# Editing a nanobody against an Aspergillus RNase III domain-containing protein

Target, an RNase III domain-containing protein from Aspergillus: MTAHDNPAQYVENYIGYTFKDHAILEEAVNQFNNRRLGFLGDKIVGLLLLDAWYRTNDTCEHGSNTLQHYGSNREMANEARMAKFDQFIEPDRIFHRPWSRQYTHDLATEVEAIVGAVWVDSGRNWEVTGNCYARIRDHLAT

Starting nanobody, numbered sequentially along its chain: QVQLQESGGGLVQAGGSLRLSCAASGSISGFAGMGWYRQAPGKQREFVAISVFLITSYAGSVKGRFTISRDNAKNTVYLQMNSLEPEDTAVYYCNVRQGKKKYWGQGTQVTVSA

Folding the sequences together gives this model.
């Protein structure tokens, strides 16, 4: 299944979550309307990363490095490409080019917005949201 | 209920390598912690390595020699042990932590001869 055939179902299958309010998923994948969800999702991703790090009992330096690496726009854009979420972003339009800083930012924002959307739609369910993010990072299909 | 099956232990000479595997029979979240502990004769069980999500951490004594990895599709965690020393001789236990629940394997013996 490609994102073009059924974008909502494609994302839901990829992250292992069925949205109750489909409109929030449509917002999350709309590069021109997803900034608020992305802003929320950025902090949720950061907290998920720190929560995972905290459970390793490692140093704060390790935690800081973890946030820097996995929370970066570069890394999240790579995740979006592996998930084929870049199909929702239109590169080489008037204002975007492949490999540009803005294109990378838009891809990262989409990952963050999807995570934010799950958080809102699930009623702030930590375990559900964490699992969805884990699947995006692990690139697992089920 | 999660059941853990460890494998890959054995006897090896110093400087050698072993790869331990631990397969979980139940559903394991990618957010769950999966790791390895070990217990040498007459000593307390000590931490070896853990993988939580994509984040890994190691005990100082094994850092650089041991590598933890996991295959979430197979619910399996691995411990690649290189440059083994006699001091690494122990029973190695797989551990899974998911929410408030903790699961332990029965252990696999690793013996490193001088």

Every structure here was modeled, and every verdict on binding is a prediction drawn from those models rather than a measurement.

## Candidate 1: I50F and F53Y

With I50F and F53Y in CDR2, the candidate underperformed the starting design in silico. The binder's Ile50 had rested on target Thr56, and its Phe53 on target Leu49, Tyr133, Ala134 and Arg137. The variant had no reliable pose, and neither enlargement could be blamed individually.

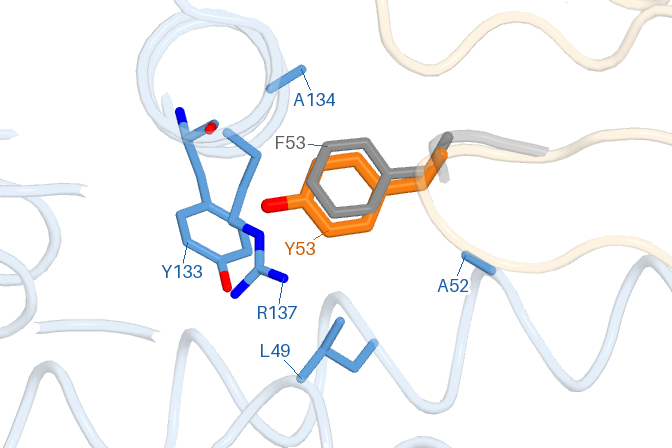
F53Y overlaid on the earlier pose near target Leu49, Tyr133 and Arg137, with the old side chain gray, the new one orange and target residues blue. Here and below, any dashes link polar atoms that lie close in one sampled model; the discussion ignores those that don't recur across predictions.

## Candidate 2: V52Q

V52Q, also in CDR2, was predicted to bind worse. The binder's Val52 had nestled against target Ala52, Arg55 and Thr56. Glutamine gave no dependable pose, perhaps because this spot suited a shorter side chain.

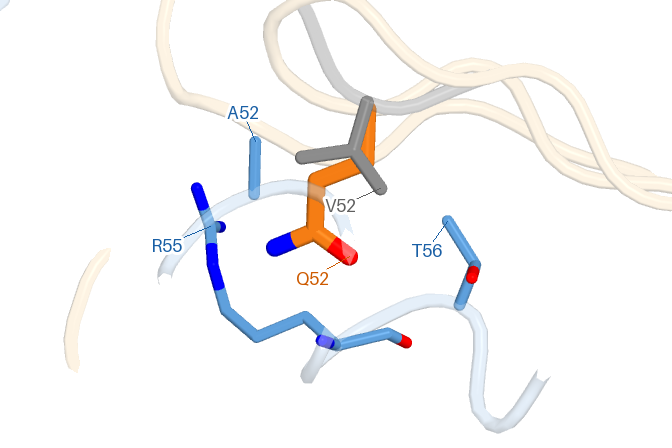
V52Q overlaid on the earlier pose beside target Ala52, Arg55 and Thr56.

## Candidate 3: F31P

The CDR1 edit F31P underperformed in silico. The binder's Phe31 had packed against target Leu48 and made a backbone hydrogen bond to target Arg55. Proline lacks the aromatic ring and constrains the backbone, either of which might explain why no convincing complex emerged.

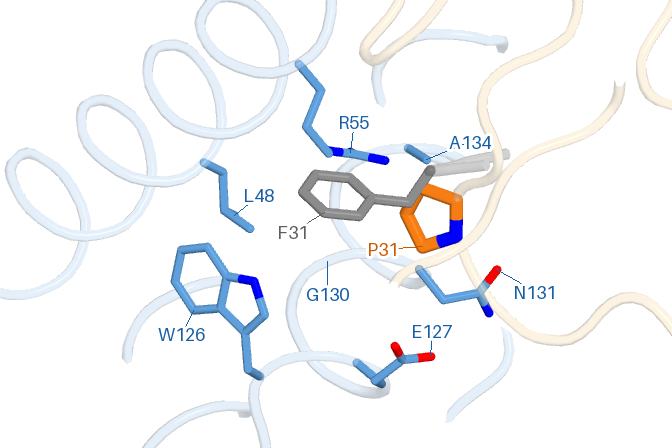
F31P overlaid on the earlier pose near target Leu48 and Arg55.

## Candidate 4: I50A and R97W

Pairing I50A with R97W in CDR3 outperformed the starting design in silico, and this candidate became the incumbent. Ala50 gave up isoleucine's contact with target Thr56. Trp97 grazed target Arg55, whereas Arg97 had made no consistent contact.

Nearby, the binder's Phe53 reached target Gly130, and its Leu54 gained packing on target Ala134 and a backbone hydrogen bond to target Arg137. Binder Ile55 lost target Thr66, and binder Asn72 lost its hydrogen bond to target Asp138. CDR2 may have settled into a better fit, but the credit could not be divided between the edits.

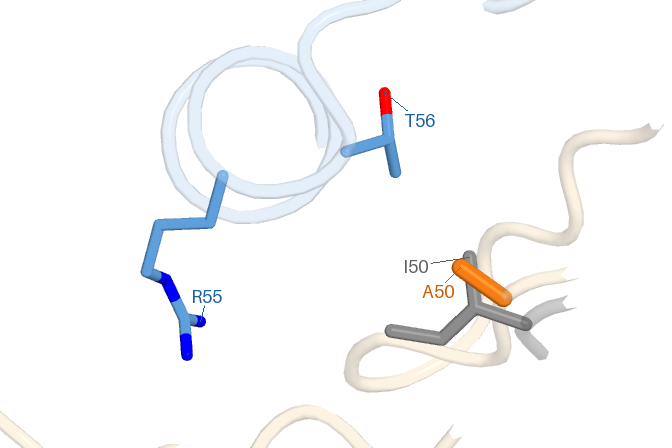
I50A with target Arg55 and Thr56.

## Candidate 5: F31V

F31V was predicted to bind far worse than the incumbent. The binder's Phe31 had by now spread across target Trp126, Glu127 and Gly130, while keeping its backbone bond to Arg55. Valine, which yielded no trustworthy pose, may have covered that surface poorly.

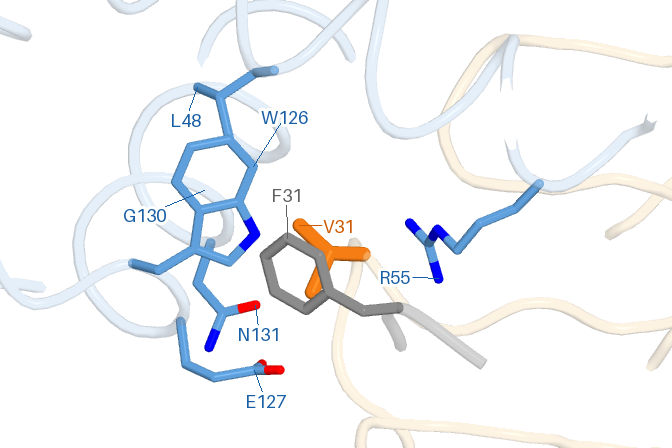
F31V with target Arg55, Trp126, Glu127 and Gly130.

## Candidate 6: L54M

The CDR2 edit L54M underperformed in silico. Leucine had packed against target Tyr133, Ala134 and Arg137, with a backbone hydrogen bond to the arginine. Methionine touched only Arg137 and Asp138 and lacked that bond, while binder Ile55 traded target Thr56 for Thr66. The flexible, unbranched side chain probably seated the loop less well.

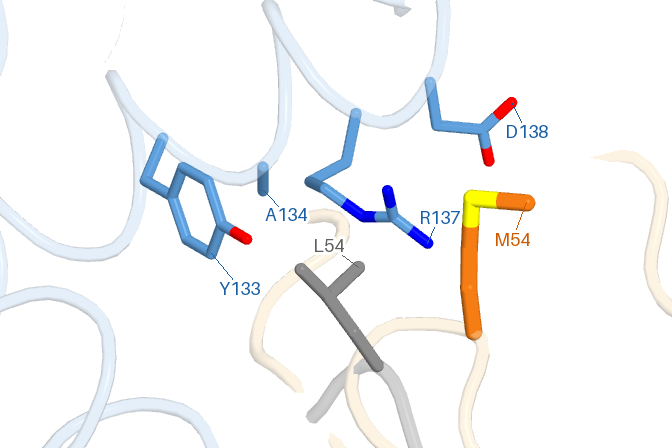
L54M with target Tyr133, Ala134, Arg137 and Asp138.

## Candidate 7: V52L

For V52L, predicted binding was far worse. Valine's fit against target Ala52, Arg55 and Thr56 gave way to an uncertain pose. Since both nonpolar leucine and polar glutamine had lost here, length or shape seemed a likelier obstacle than polarity.

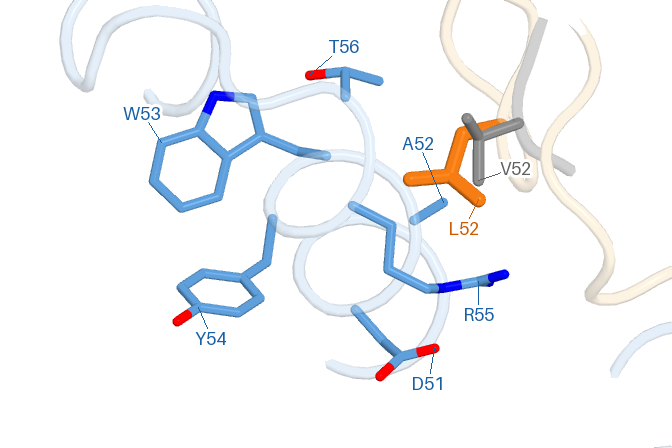
V52L overlaid on the earlier pose near target Ala52, Arg55 and Thr56.

## Candidate 8: F53L

F53L outperformed the incumbent in silico and replaced it. Leucine kept the ring's contacts with target Leu48, Ala52, Tyr133 and Ala134, gave up Gly130, and added a backbone hydrogen bond to Arg137. Binder Leu54 lost its own bond to that arginine and its packing on Tyr133 and Ala134.

The binder's Ile55 regained target Thr66, and its Asn72 again bonded to target Asp138. A smaller hydrophobic side chain apparently let CDR2 sit more comfortably against the target's helices.

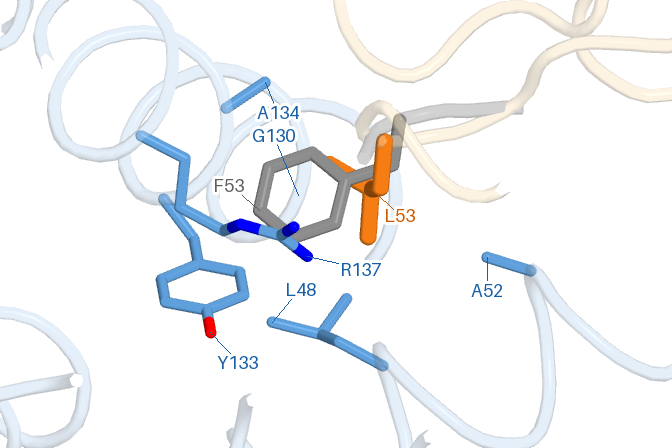
F53L, with the old binder overlaid on the new pose, among target Leu48, Ala52, Tyr133, Ala134 and Arg137.

## Candidate 9: G33S and L53Y

Together, G33S in CDR1 and L53Y were predicted to bind far worse. Serine, like glycine, only brushed target Arg55. Tyrosine retained leucine's contacts and also packed against target Arg137.

Binder Phe47 and Ala50 reached target Thr56, but Phe31 exchanged target Leu48 and Trp126 for Asn131, and the binder's Thr56 lost a backbone hydrogen bond to target His62. Either new hydroxyl might have been poorly accommodated, or tyrosine's bulk might have shifted the loops.

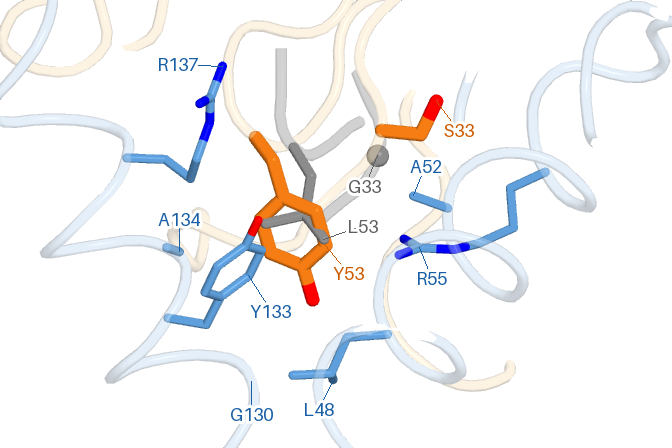
L53Y and G33S with target Leu48, Arg55, Tyr133 and Arg137.

## Candidate 10: L53R

L53R underperformed by a wide margin in silico, with no credible pose. Leucine had occupied a largely nonpolar patch formed by target Leu48, Ala52, Tyr133 and Ala134. A long, positively charged side chain was probably unwelcome there, especially beside target Arg137.

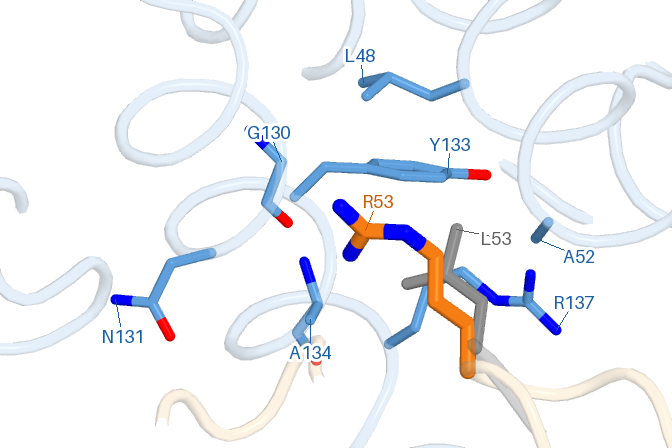
L53R overlaid on the earlier pose among target Leu48, Ala52, Tyr133 and Arg137.

## Candidate 11: L53F and W97R

The two reversions L53F and W97R were predicted to bind worse. Phe53 touched target Gly130 again, the backbone bond to target Arg137 passed back to binder Leu54, and binder Asn72 lost target Asp138. Arg97 lacked tryptophan's light contact with target Arg55. The result agreed with the earlier preference for leucine but did not isolate position 97.

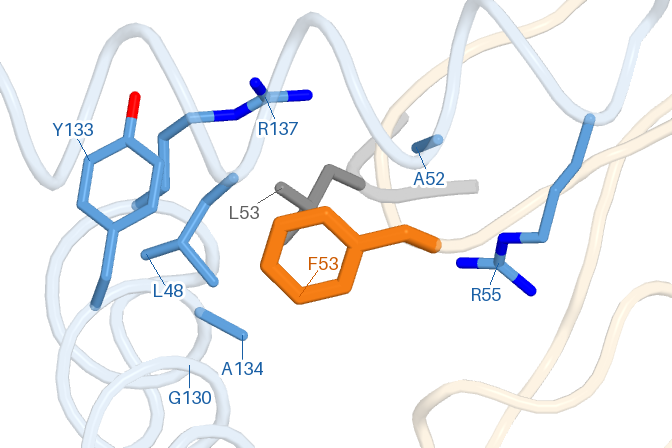
L53F with target Leu48, Gly130, Tyr133 and Arg137.

## Candidate 12: F31A

F31A fell short of the incumbent in silico. Alanine preserved the backbone bond to target Arg55 and the contact with Gly130, but lost Leu48, Trp126 and Glu127. This suggested that the side chain's packing contributed beyond the backbone bond.

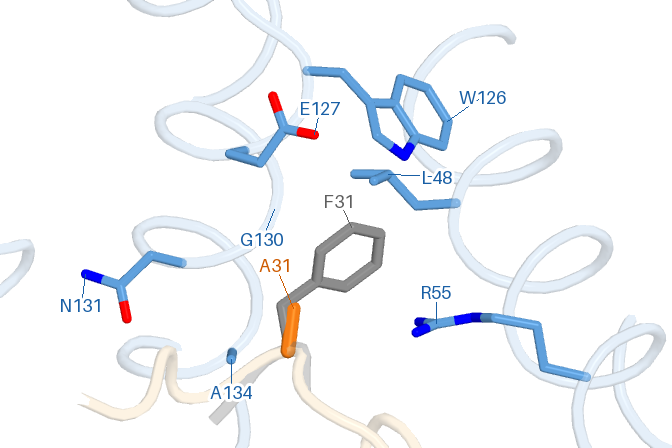
F31A with target Leu48, Arg55, Trp126, Glu127 and Gly130.

## Candidate 13: I55Q and T56D

The CDR2 pair I55Q and T56D was predicted to bind much worse. The binder's Ile55 had packed on target Leu49 and Thr66, and its Thr56 had made a backbone hydrogen bond to target His62. No reliable pose remained. Lost hydrophobic packing and the new charge were both plausible causes.

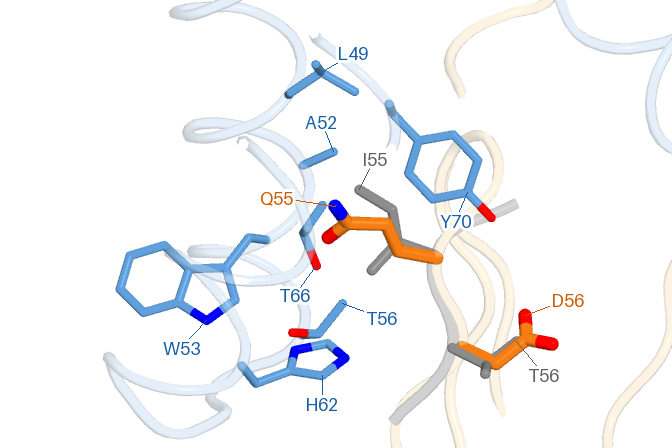
I55Q and T56D overlaid on the earlier pose near target Leu49, His62 and Thr66.

## Candidate 14: F31I

F31I roughly matched the incumbent in silico and was not carried forward. Isoleucine kept the backbone bond to target Arg55 and packing on Glu127 and Gly130, but lost Leu48 and Trp126. A new hydrogen bond from binder Ser29 to target Glu127 may have compensated. An aromatic ring thus seemed dispensable, although the contacts did not explain why valine had fared so much worse than either isoleucine or alanine.

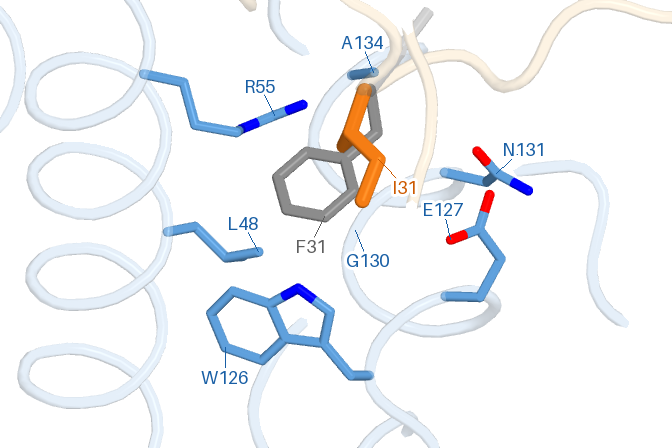
F31I with target Leu48, Arg55, Trp126, Glu127 and Gly130.

## Candidate 15: G33A

G33A outperformed the incumbent by a wide margin in silico and took its place. Where glycine had merely skimmed target Arg55, alanine packed against it. The binder's framework residue Phe47 gained target Thr56 and Asn57, and its Ala50 reached target Thr56, while Leu53 lost target Leu48.

The added methyl probably filled a small gap beside the arginine and may have steadied the backbone. Serine had not achieved this packing, though it had been tested only alongside L53Y.

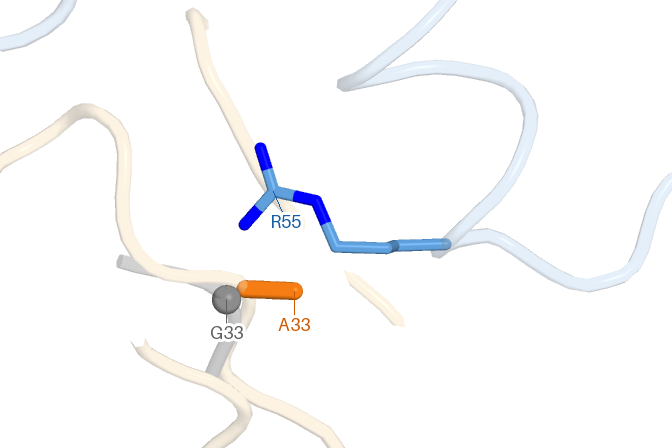
G33A beside target Arg55.

## Candidate 16: L53F

Made alone on the new incumbent, L53F was predicted to bind worse. Phenylalanine kept leucine's packing partners and added target Leu48, but lacked the backbone bond to Arg137. Binder Phe31 gained packing on target Arg55, while Phe47 lost target Thr56. Leucine had now beaten phenylalanine in two backgrounds, suggesting that fit mattered more than bulk.

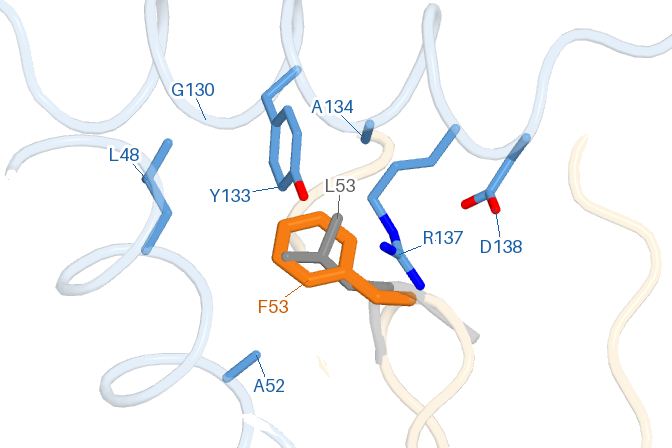
L53F with target Leu48, Ala52, Tyr133, Ala134 and Arg137.

## Candidate 17: V52I and I55P

Combining V52I with I55P underperformed heavily in silico and left the pose unresolved. The binder's Val52 had touched target Ala52, and its Ile55 had lain against target Thr66 and Tyr70. Isoleucine may have crowded position 52, or proline may have distorted CDR2.

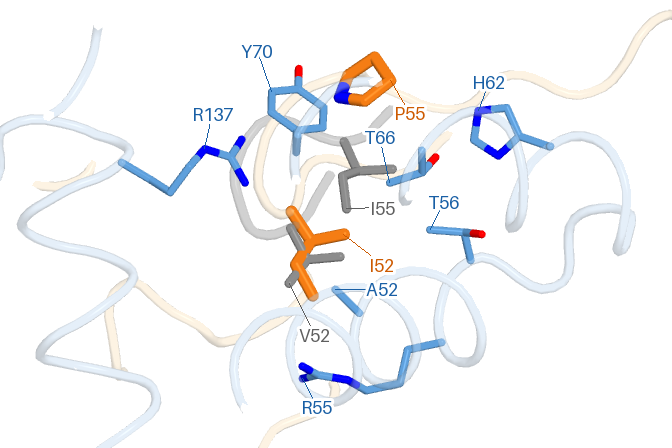
I55P and V52I overlaid on the earlier pose near target Ala52, Thr66 and Tyr70.

## Candidate 18: G30W and S57N

G30W in CDR1 and S57N in CDR2 were together predicted to bind better, and both were kept. Gly30 had only grazed target Ala134, whereas tryptophan lay across Ala134, Arg135 and Asp138 and made a backbone hydrogen bond to Asn131. The binder's Asn57 retained serine's packing on target Thr56 and Asp58, but replaced the hydrogen bond to Asp58 with bonds to the backbone of target Thr56 and Asn57.

Binder Phe31 gained packing on target Arg55 and lost Trp126, Leu53 gained target Leu49, and Phe47 lost target Thr56. Both the broader coverage and the new bonds could have helped, but neither edit was tested alone.

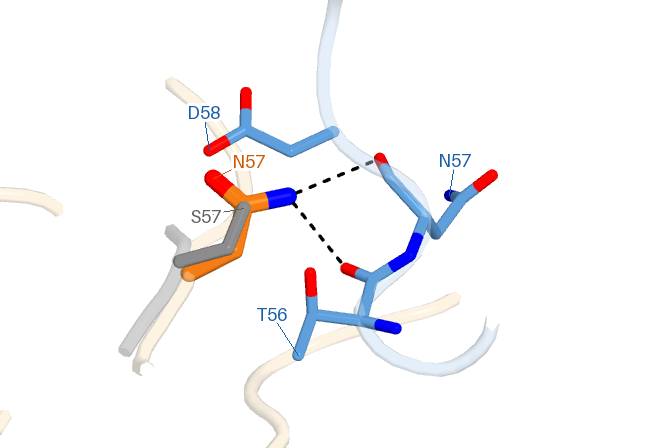
S57N with target Thr56, Asn57 and Asp58.

## What the predictions favored

The best design carried G30W, G33A, I50A, F53L, S57N and R97W. It had a confidently modeled interface and was predicted to bind far better than the starting nanobody.

Final sequence: QVQLQESGGGLVQAGGSLRLSCAASGSISWFAAMGWYRQAPGKQREFVAASVLLITNYAGSVKGRFTISRDNAKNTVYLQMNSLEPEDTAVYYCNVWQGKKKYWGQGTQVTVSA

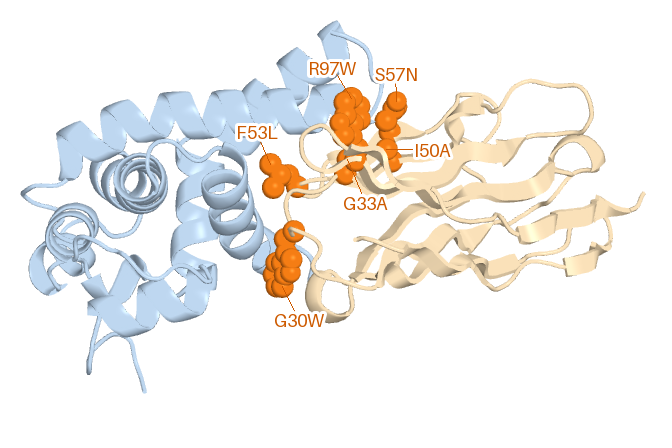
The final complex, with the target pale blue, the binder pale orange and side chains that differ from the start as orange spheres.

The predictions favored compact hydrophobic side chains in CDR2: valine at 52 against target Ala52, and leucine at 53 among target Leu49, Ala52, Tyr133 and Ala134, with a backbone bond to Arg137. Leucine was preferred to methionine at 54 and ended beside target Leu140 and Ala141. Ile55, replaced only in paired edits, covered target Thr66 and Tyr70.

Target Arg55 was a second focus, meeting binder Phe31, Ala33 and Trp97. Position 33 favored alanine's small methyl over glycine, and position 31 a sizable hydrophobe, either phenylalanine or isoleucine. Trp30 over the target helix around Ala134, Asn57 bonding to the target's loop backbone, Ala50 and Trp97 were supported only in pairs. Hydrogen bonds from binder Ser29 to target Asn131 and from binder Asn72 to target Asp138 completed the site.

The predictions argued against longer side chains at binder position 52, aromatic rings or arginine at 53, and proline, valine or alanine at 31. With less certainty, they also discouraged glutamine or proline at 55 and aspartate at 56.